The target is a bacterial DEAD/DEAH box helicase, represented here by a sequence that may cover just one domain. The binding site spans a helix, neighbouring strands and several loops, and mixes hydrophobic with charged side chains. The binder is a nanobody.

Target sequence: RAAFKSVTDGKQAAILVPTTILAFQHYKTFKDRLKDFPVTVDYVNRFKSAKEKKETLQKLSEGKIDIIVGTHGLLGKEVKFKDLGIMIID

Starting nanobody: EVQLVESGGGLVQAGGSLRLSCVASGIISILLAMAWYRQPPGNERDWVATIFNRRTFYADSVKGRFTVSRDNAKNTLYLQMNSLEPEDTATYYCWDILRGIWGQGTLVTVSS

Here is the predicted structure of the unmutated complex.
């Protein structure tokens, strides 16, 4: 499977996965593995309510999320990063 | 599939330096979140350092002596170990945090 990355000096990372379920599963796995570090992991997919999604995207734009996991919706115009450094397409 | 191979271990005198390498092979991957752990003889595996995107974190016992870095062009993670002490003797492992994959380890022995 091919992997794509875009590397800049930014501190945020985005991980695109093909399905809603994979996005949530990866989110849970990454959050657990990074729980002892000052690293904030969150997700965006259709399982979140409109309110939850808005709150998550607000945090993302403020730089409060270090890793965001989601589906192709992360490429939408409403998604704004404060300091995107890397994007992984899985 | 992704495989991680550590190298650079060996016997070194106290006060000396070593640089460990961890090469990701099989499938070229982005080393977004990687860590070094070590397992002293007869003990549990201890966290040493983490590199996450562009941020680095170190265990107190190695802070100021060890530096983690990476070379994305070579798909390689490094651990520069300076001012080595006998207590640093261990098998050192790299770990791909996002994929949950461990390397096979490289032995570092620091003699007094």
């Amino acid at each position: 499977r091919a992997a794509f990355k875009s590397v800049t000096d930014g501190k945020q990372a985005a991980i695109l996965v093909p399905t809603t379920i994979l996005a949530f599963q990866h989110y849970k796995t990454f959050k657990d593995r990074l729980k002892d570090f000052p690293v904030t992991v969150d997700y965006v997919n259709r399982f979140k309510s409109a309110k939850e999604k808005k709150e998550t995207l607000q945090k993302l734009s403020e730089g409060k999320i270090d890793i965001i996991v989601g589906t192709h919706g992360l490429l939408g115009k409403e998604v704004k990063f404060k300091d995107l450094g890397i994007m992984i397409i899985d | 599939e992704v495989q991680l191979v550590e190298s650079g271990g060996g016997l070194v005198q106290a006060g000396g330096s070593l640089r460990l390498s961890c090469v990701a092979s099989g499938i070229i991957s982005i080393l977004l979140a990687m860590a070094w752990y070590r397992q002293p003889p007869g003990n549990e595996r201890d966290w040493v350092a983490t590199i996450f995107n562009r941020r680095t974190f170190y265990a107190d016992s190695v802070k100021g002596r060890f530096t983690v870095s990476r070379d994305n062009a070579k798909n390689t993670l490094y651990l520069q170990m300076n001012s080595l002490e006998p207590e640093d003797t261990a098998t050192y492992y790299c770990w791909d945090i996002l994929r949950g994959i461990w390397g096979q380890g490289t032995l570092v022995t620091v003699s007094s």

All structures and outcomes here are computed, and none has experimental backing. Residues are numbered sequentially along each chain, not by an antibody scheme. Every substitution is in the binder, and target residues are always identified as such. Each variant is built on and compared with the reference, the best design so far.

## Variant 1: N53S

How would you describe the impact of N53S on binding? Negligible, the prediction suggests. N53, in CDR2, hydrogen-bonds to the backbone of target G10 and K11. The shorter serine keeps only the bond to G10, so the other appears dispensable. The reference stays.

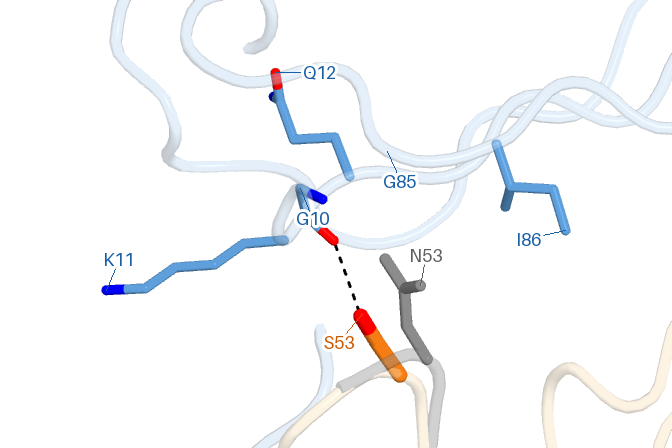
N53S beside target G10, K11 and Q12, with the old side chain gray, the new one orange and target residues blue. Throughout, dashed lines are the polar contacts of just the one model drawn; the text goes by what most predictions agree on, which may be fewer bonds.

## Variant 2: R54K

Does the R54K variant hold on to the target more tightly? Seemingly not; its predicted grip stays similar. Both arginine and lysine at this CDR2 position lie against target D9 and form a salt bridge with it. The starting design remains the reference.

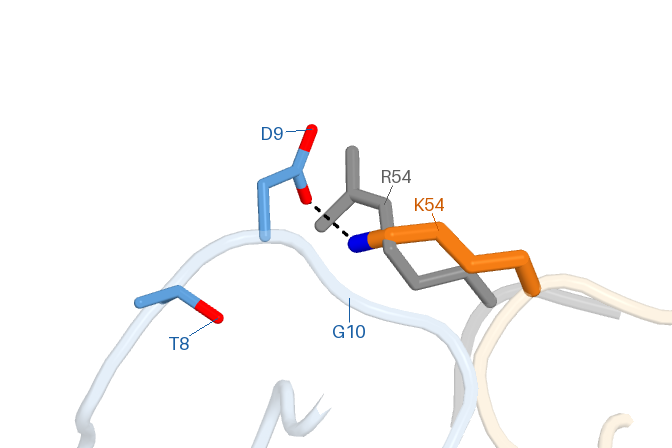
R54K near target T8, D9 and G10.

## Variant 3: I30L, N53Q, L98M

Is binding diminished with I30L, N53Q and L98M? No, it is predicted to be about the same. In CDR1, L30 gives up isoleucine's contacts with target K5, I86 and I88. Q53 keeps the hydrogen bond to target G10, while M98, in CDR3, still meets target F30 and R33 and also reaches I15. Losses and gains may cancel, and nothing is kept.

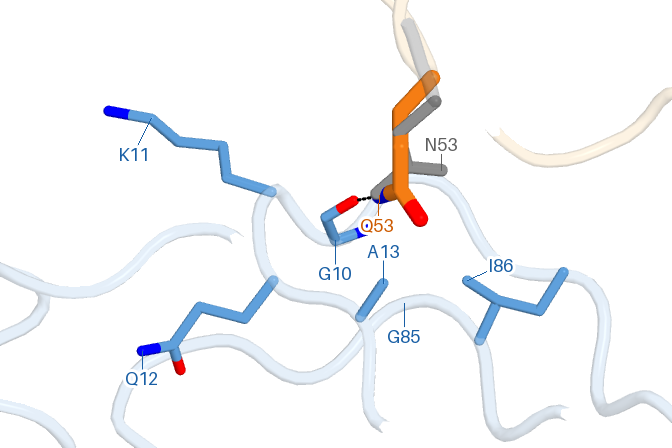
N53Q near target G10, K11, Q12 and A13.

## Variant 4: F52T

Is F52T likely to make the binder stickier? No, it is predicted to be far less sticky. The F52 ring, in CDR2, rests on target V39, D66 and I67. The variant has no reliable pose, plausibly because small, polar threonine cannot cover this largely hydrophobic patch. F52 stays.

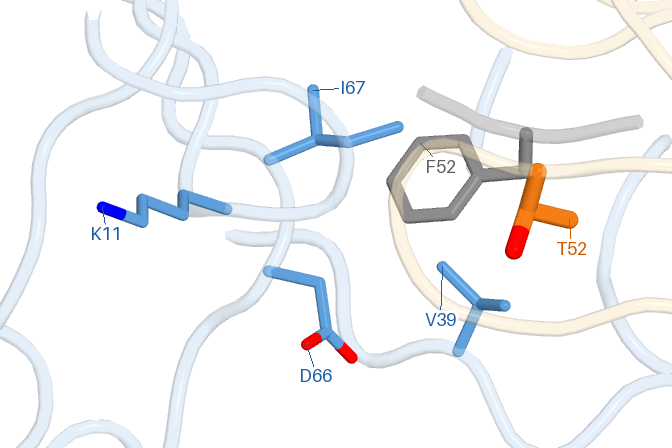
F52T near target V39, D66 and I67.

## Variant 5: R54L, I97R, R99G

Is the effect of R54L, I97R and R99G on affinity positive, negative or null? Strongly negative in the model. No dependable pose emerges. Leucine cannot replace the salt bridge to target D9, and R97 puts a positive charge where CDR3's isoleucine lay against target R33 and L34. Either could hurt, whereas R99 only grazed target R33. The set is dropped.

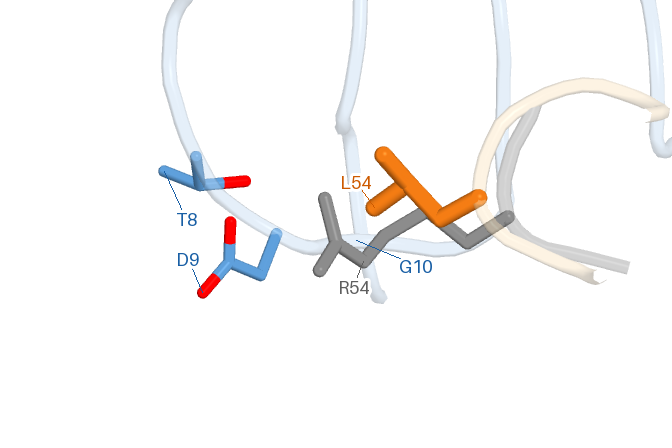
R54L near target T8, D9 and G10.

## Variant 6: S29F, N53F, R99G

Do S29F, N53F and R99G strengthen binding? Yes, predicted binding is stronger. F53 trades asparagine's hydrogen bonds for packing against target K11, Q12 and A13. F29, in CDR1, only brushes target F4, and position 99 remains marginal. The new ring at 53 is a plausible contributor, but its effect is not isolated. All three enter the new reference.

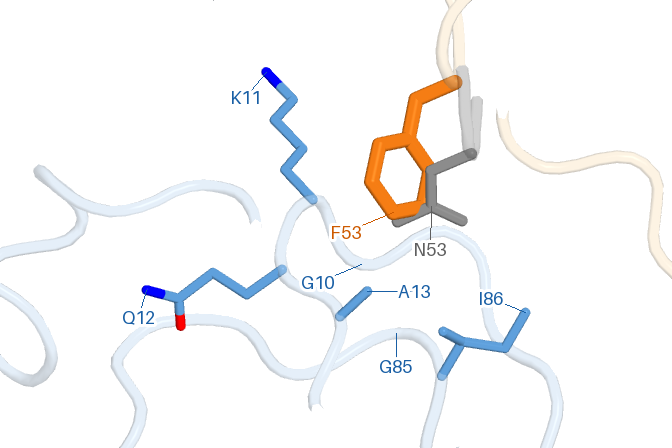
N53F near target K11, Q12 and A13.

## Variant 7: W95Y, L98M

What impact do W95Y and L98M have on binding? Most likely a negligible one, by computation. In CDR3, the smaller Y95 loses most of tryptophan's contact with target R33. M98 preserves the packing on target F30 and the backbone hydrogen bond to R33, and adds contact with I67, perhaps compensating. Neither is kept.

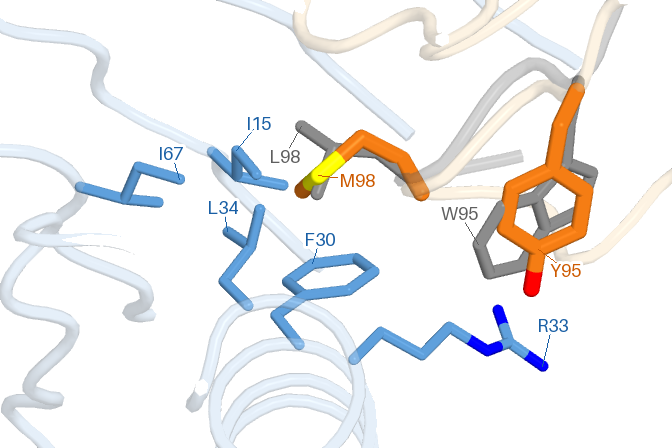
W95Y and L98M near target F30, R33 and I67.

## Variant 8: F52T

Does the current reference hold on more tightly with F52T? Seemingly not; its predicted grip loosens. Removing the ring from target V39, D66 and I67 again leaves the pose uncertain. The neighbouring F53 apparently cannot stand in for F52, which stays.

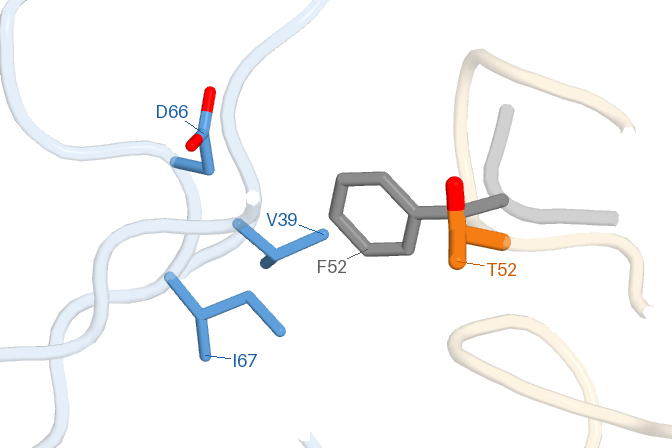
F52T near target V39, D66 and I67.

## Variant 9: L98H, G100S

Is binding diminished with L98H and G100S? Yes, it is expected to be, and no trustworthy pose is found. Histidine is more polar than leucine and may sit poorly against target F30. G100, also in CDR3, hardly met target R33, but serine could restrict the loop's shape. The two effects cannot be separated, and both substitutions are discarded.

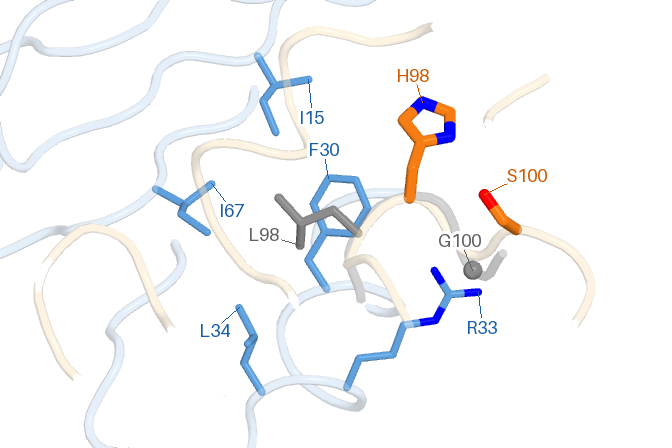
L98H and G100S near target F30 and R33, with the variant laid onto the earlier design's pose.

## Variant 10: F53D, R55M

Are F53D and R55M likely to make the binder stickier? No, the prediction is much less sticky. The variant cannot be placed with confidence. Aspartate replaces the ring covering target K11, Q12 and A13 with a small charged group. Methionine cannot supply the hydrogen bond that CDR2's R55 makes to the backbone of target P38. Both losses may count, and the reference stands.

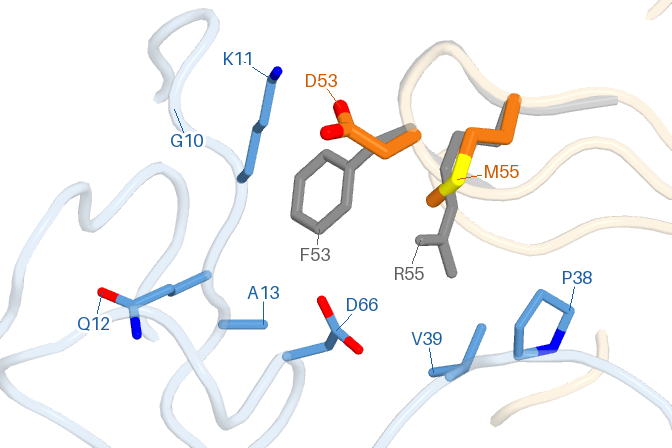
F53D and R55M near target K11, Q12, A13 and P38, with the variant laid onto the earlier design's pose.

## Variant 11: L98E

Is the effect of L98E on affinity positive, negative or null? Negative, as modelled. Glutamate retains leucine's contacts with target F30 and R33 and even adds a hydrogen bond to target H26, while binder F53 loses touch with target Q12. Stripping water from a charge in hydrophobic surroundings probably costs more than the new bond repays. L98 stays.

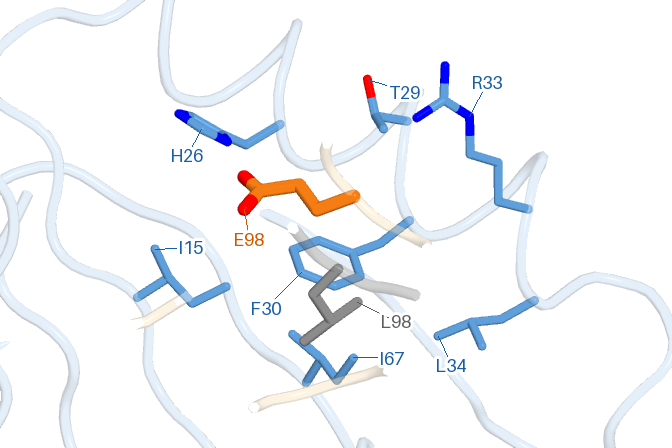
L98E near target H26, F30 and R33.

## Variant 12: R54K

Does R54K strengthen the binding of the current reference? Yes, according to the prediction. In this background R54 scarcely reaches target D9, and lysine restores the salt bridge. That may explain why the same substitution was neutral in the starting design, where the bridge already existed. K54 joins the reference.

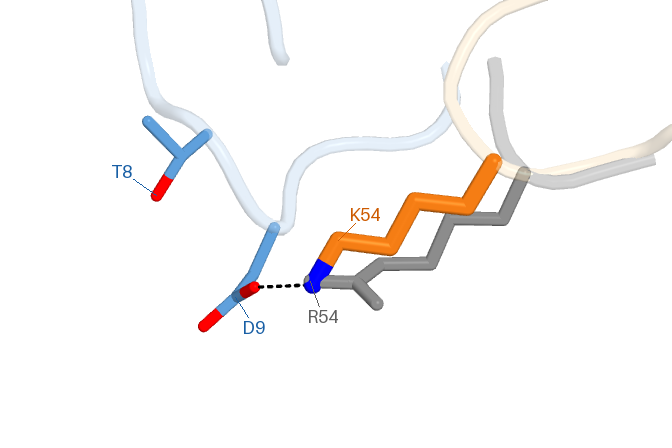
R54K near target T8 and D9.

## Variant 13: I28F, F57I

How would you describe the impact of I28F and F57I on binding? Sharply negative, by prediction. Position 28, in CDR1, stays peripheral, shifting from target A3 to R1 and A2. In CDR2, F57 lay against target F37 and P38, but isoleucine reaches only P38. Binder W95 also loses its packing on target R33. The missing ring at 57 is a reasonable suspect, though untested alone here. Neither substitution is kept.

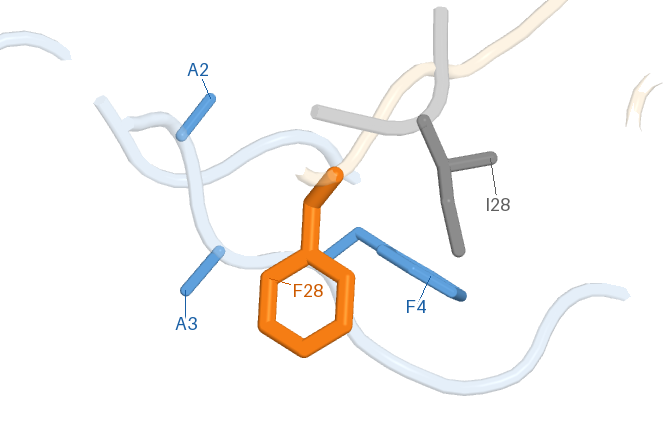
I28F near target A2, A3 and F4, with the old binder laid onto the new pose.

## Variant 14: F57V, I97Q

Does the variant with F57V and I97Q hold on more tightly? Seemingly not; its predicted grip is far looser, and its pose is unresolved. Valine offers less surface to target F37 and P38, while glutamine puts a polar group against target R33 and L34. Either could undermine hydrophobic packing. The reference is unchanged.

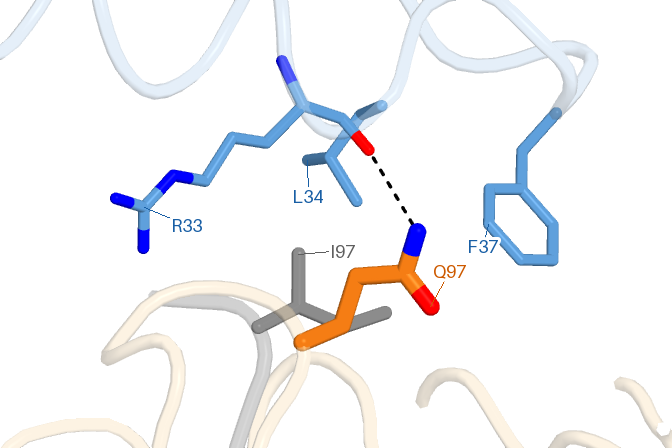
I97Q near target R33, L34 and F37.

## Variant 15: L32F, G100N

Is binding diminished with L32F and G100N? No, it is predicted to be enhanced. In CDR1, F32 keeps leucine's contacts with target A13 and I86 and extends to I88, so a larger hydrophobic group seems to suit these strands. N100 settles against target R33, which glycine only skimmed. Either may contribute, and both pass into the reference.

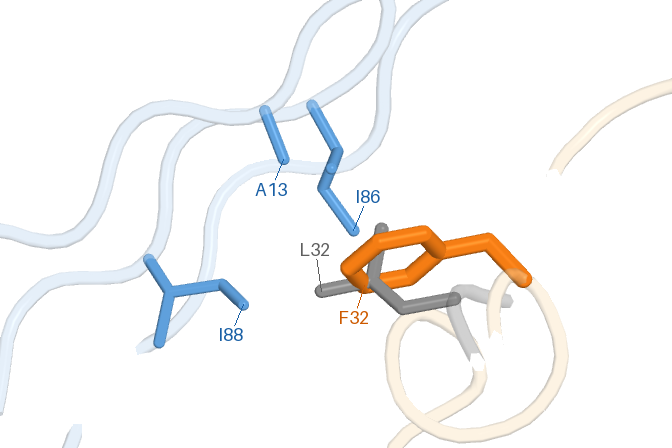
L32F near target A13, I86 and I88.

## Variant 16: I28D, F53T

Are I28D and F53T likely to make the binder stickier? No, it is expected to be far less sticky. By now F53 spans target G10 through A13, along with G85 and I86, whereas threonine meets only K11. Position 28 goes from no stable contact to grazing target K5. Lost coverage at 53 is the likelier cause, though the added charge may matter too. The pair is dropped.

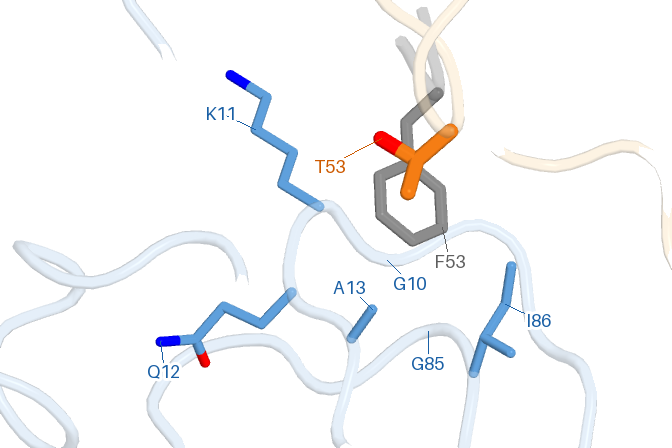
F53T near target K11, Q12, A13 and I86.

## Variant 17: A33L

Is the effect of A33L on affinity positive, negative or null? Positive, as computed. Alanine at this CDR1 position had no stable target contact, and leucine only just reaches target L34 and I67, too little to explain the gain directly.

The interface also shifts. Framework residues Y37 and W47 engage target D36, the former through a hydrogen bond, and binder F52 reaches target K11. Meanwhile, binder R55, F57 and L98 lose contacts with target P38, F37 and I67, respectively. The larger side chain may help by reseating the binder, and this variant becomes the reference.

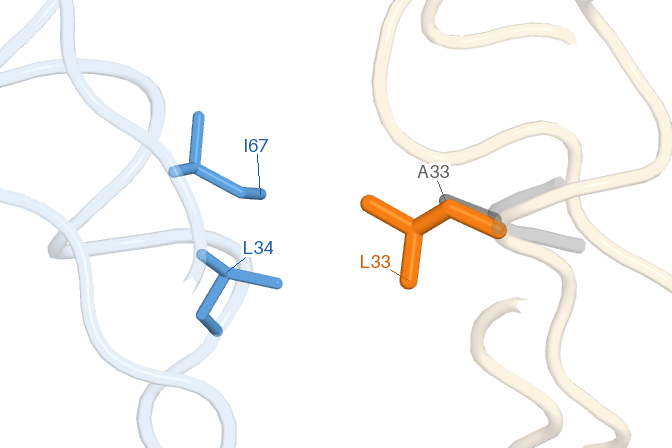
A33L near target L34 and I67.

## Variant 18: F53L, F57L

Do F53L and F57L strengthen binding? No, predicted binding gets weaker. L53 keeps target K11, Q12 and I86 but loses G10, A13 and G85. L57 keeps target P38 but loses V39. The framework contacts with target D36 also disappear. Hydrophobicity alone seems insufficient for at least one of these positions, and both rings stay.

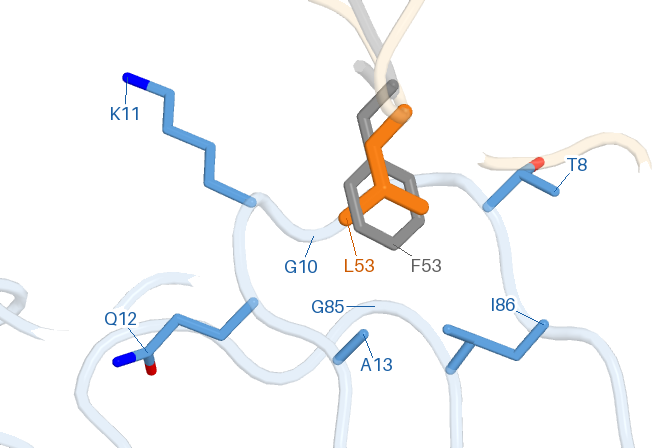
F53L near target G10, K11, Q12, A13, G85 and I86.

## Variant 19: F57D

What is the impact of F57D on binding? Negative, the model suggests. Phenylalanine covers target P38 and V39, while aspartate just skims P38, and the framework again lets go of target D36. A short, charged side chain appears ill suited to this nonpolar surface. F57 is retained.

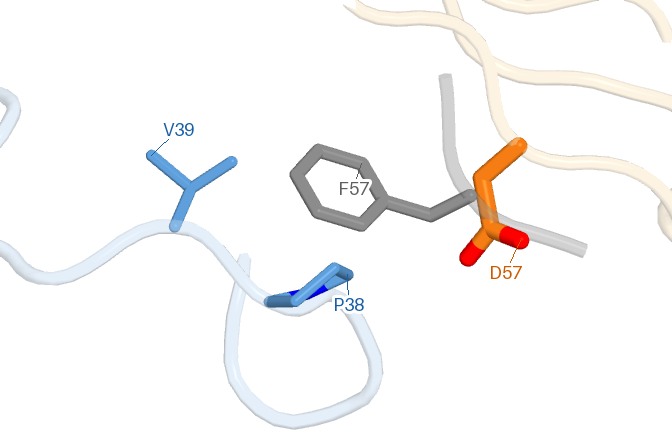
F57D near target P38 and V39.

## The resulting design

The best design overall is variant 17, which carries S29F, L32F, A33L, N53F, R54K, R99G and G100N. It is predicted to bind far better than the starting nanobody, with a confidently modelled interface.

Final sequence: EVQLVESGGGLVQAGGSLRLSCVASGIIFILFLMAWYRQPPGNERDWVATIFFKRTFYADSVKGRFTVSRDNAKNTLYLQMNSLEPEDTATYYCWDILGNIWGQGTLVTVSS

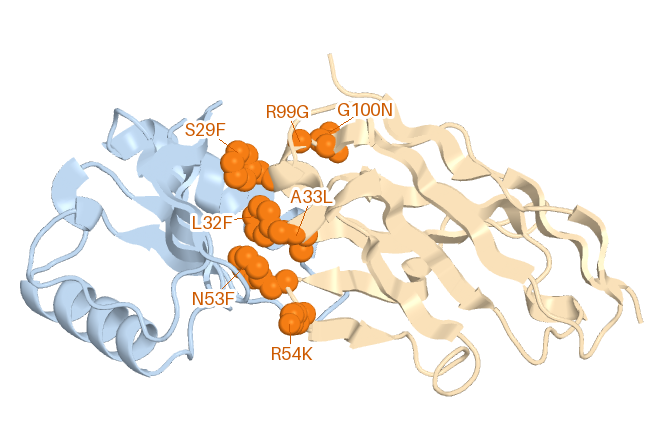
The final complex, with the target pale blue, the binder pale orange and side chains that differ from the start as orange spheres.

## What this target wants

The predictions favor broad hydrophobic coverage, especially by CDR2 rings: F52 on target V39, D66 and I67, F53 across target G10 to A13 and I86, and F57 on target P38 and V39. In CDR1, they favor designs with F29 and F32 against the strands around target I86, and with leucine over alanine at 33.

At the target's helix, the favored CDR3 has hydrophobic I97 and L98, both with backbone hydrogen bonds to target R33, and W95 and N100 against that same arginine. Methionine appears tolerable at 98. Charge is favored where it has a partner, with K54 at target D9 and R55 at target D66. Framework Y37, W47 and T50 complete the interface at target D36 and F37.

The predictions argue against giving up the CDR2 rings or putting a charge at 57 or 98, even when it gains a hydrogen bond. Polar residues at 97 and the loss of positive charge at 54 or 55 also look risky, though these were tested only alongside other substitutions.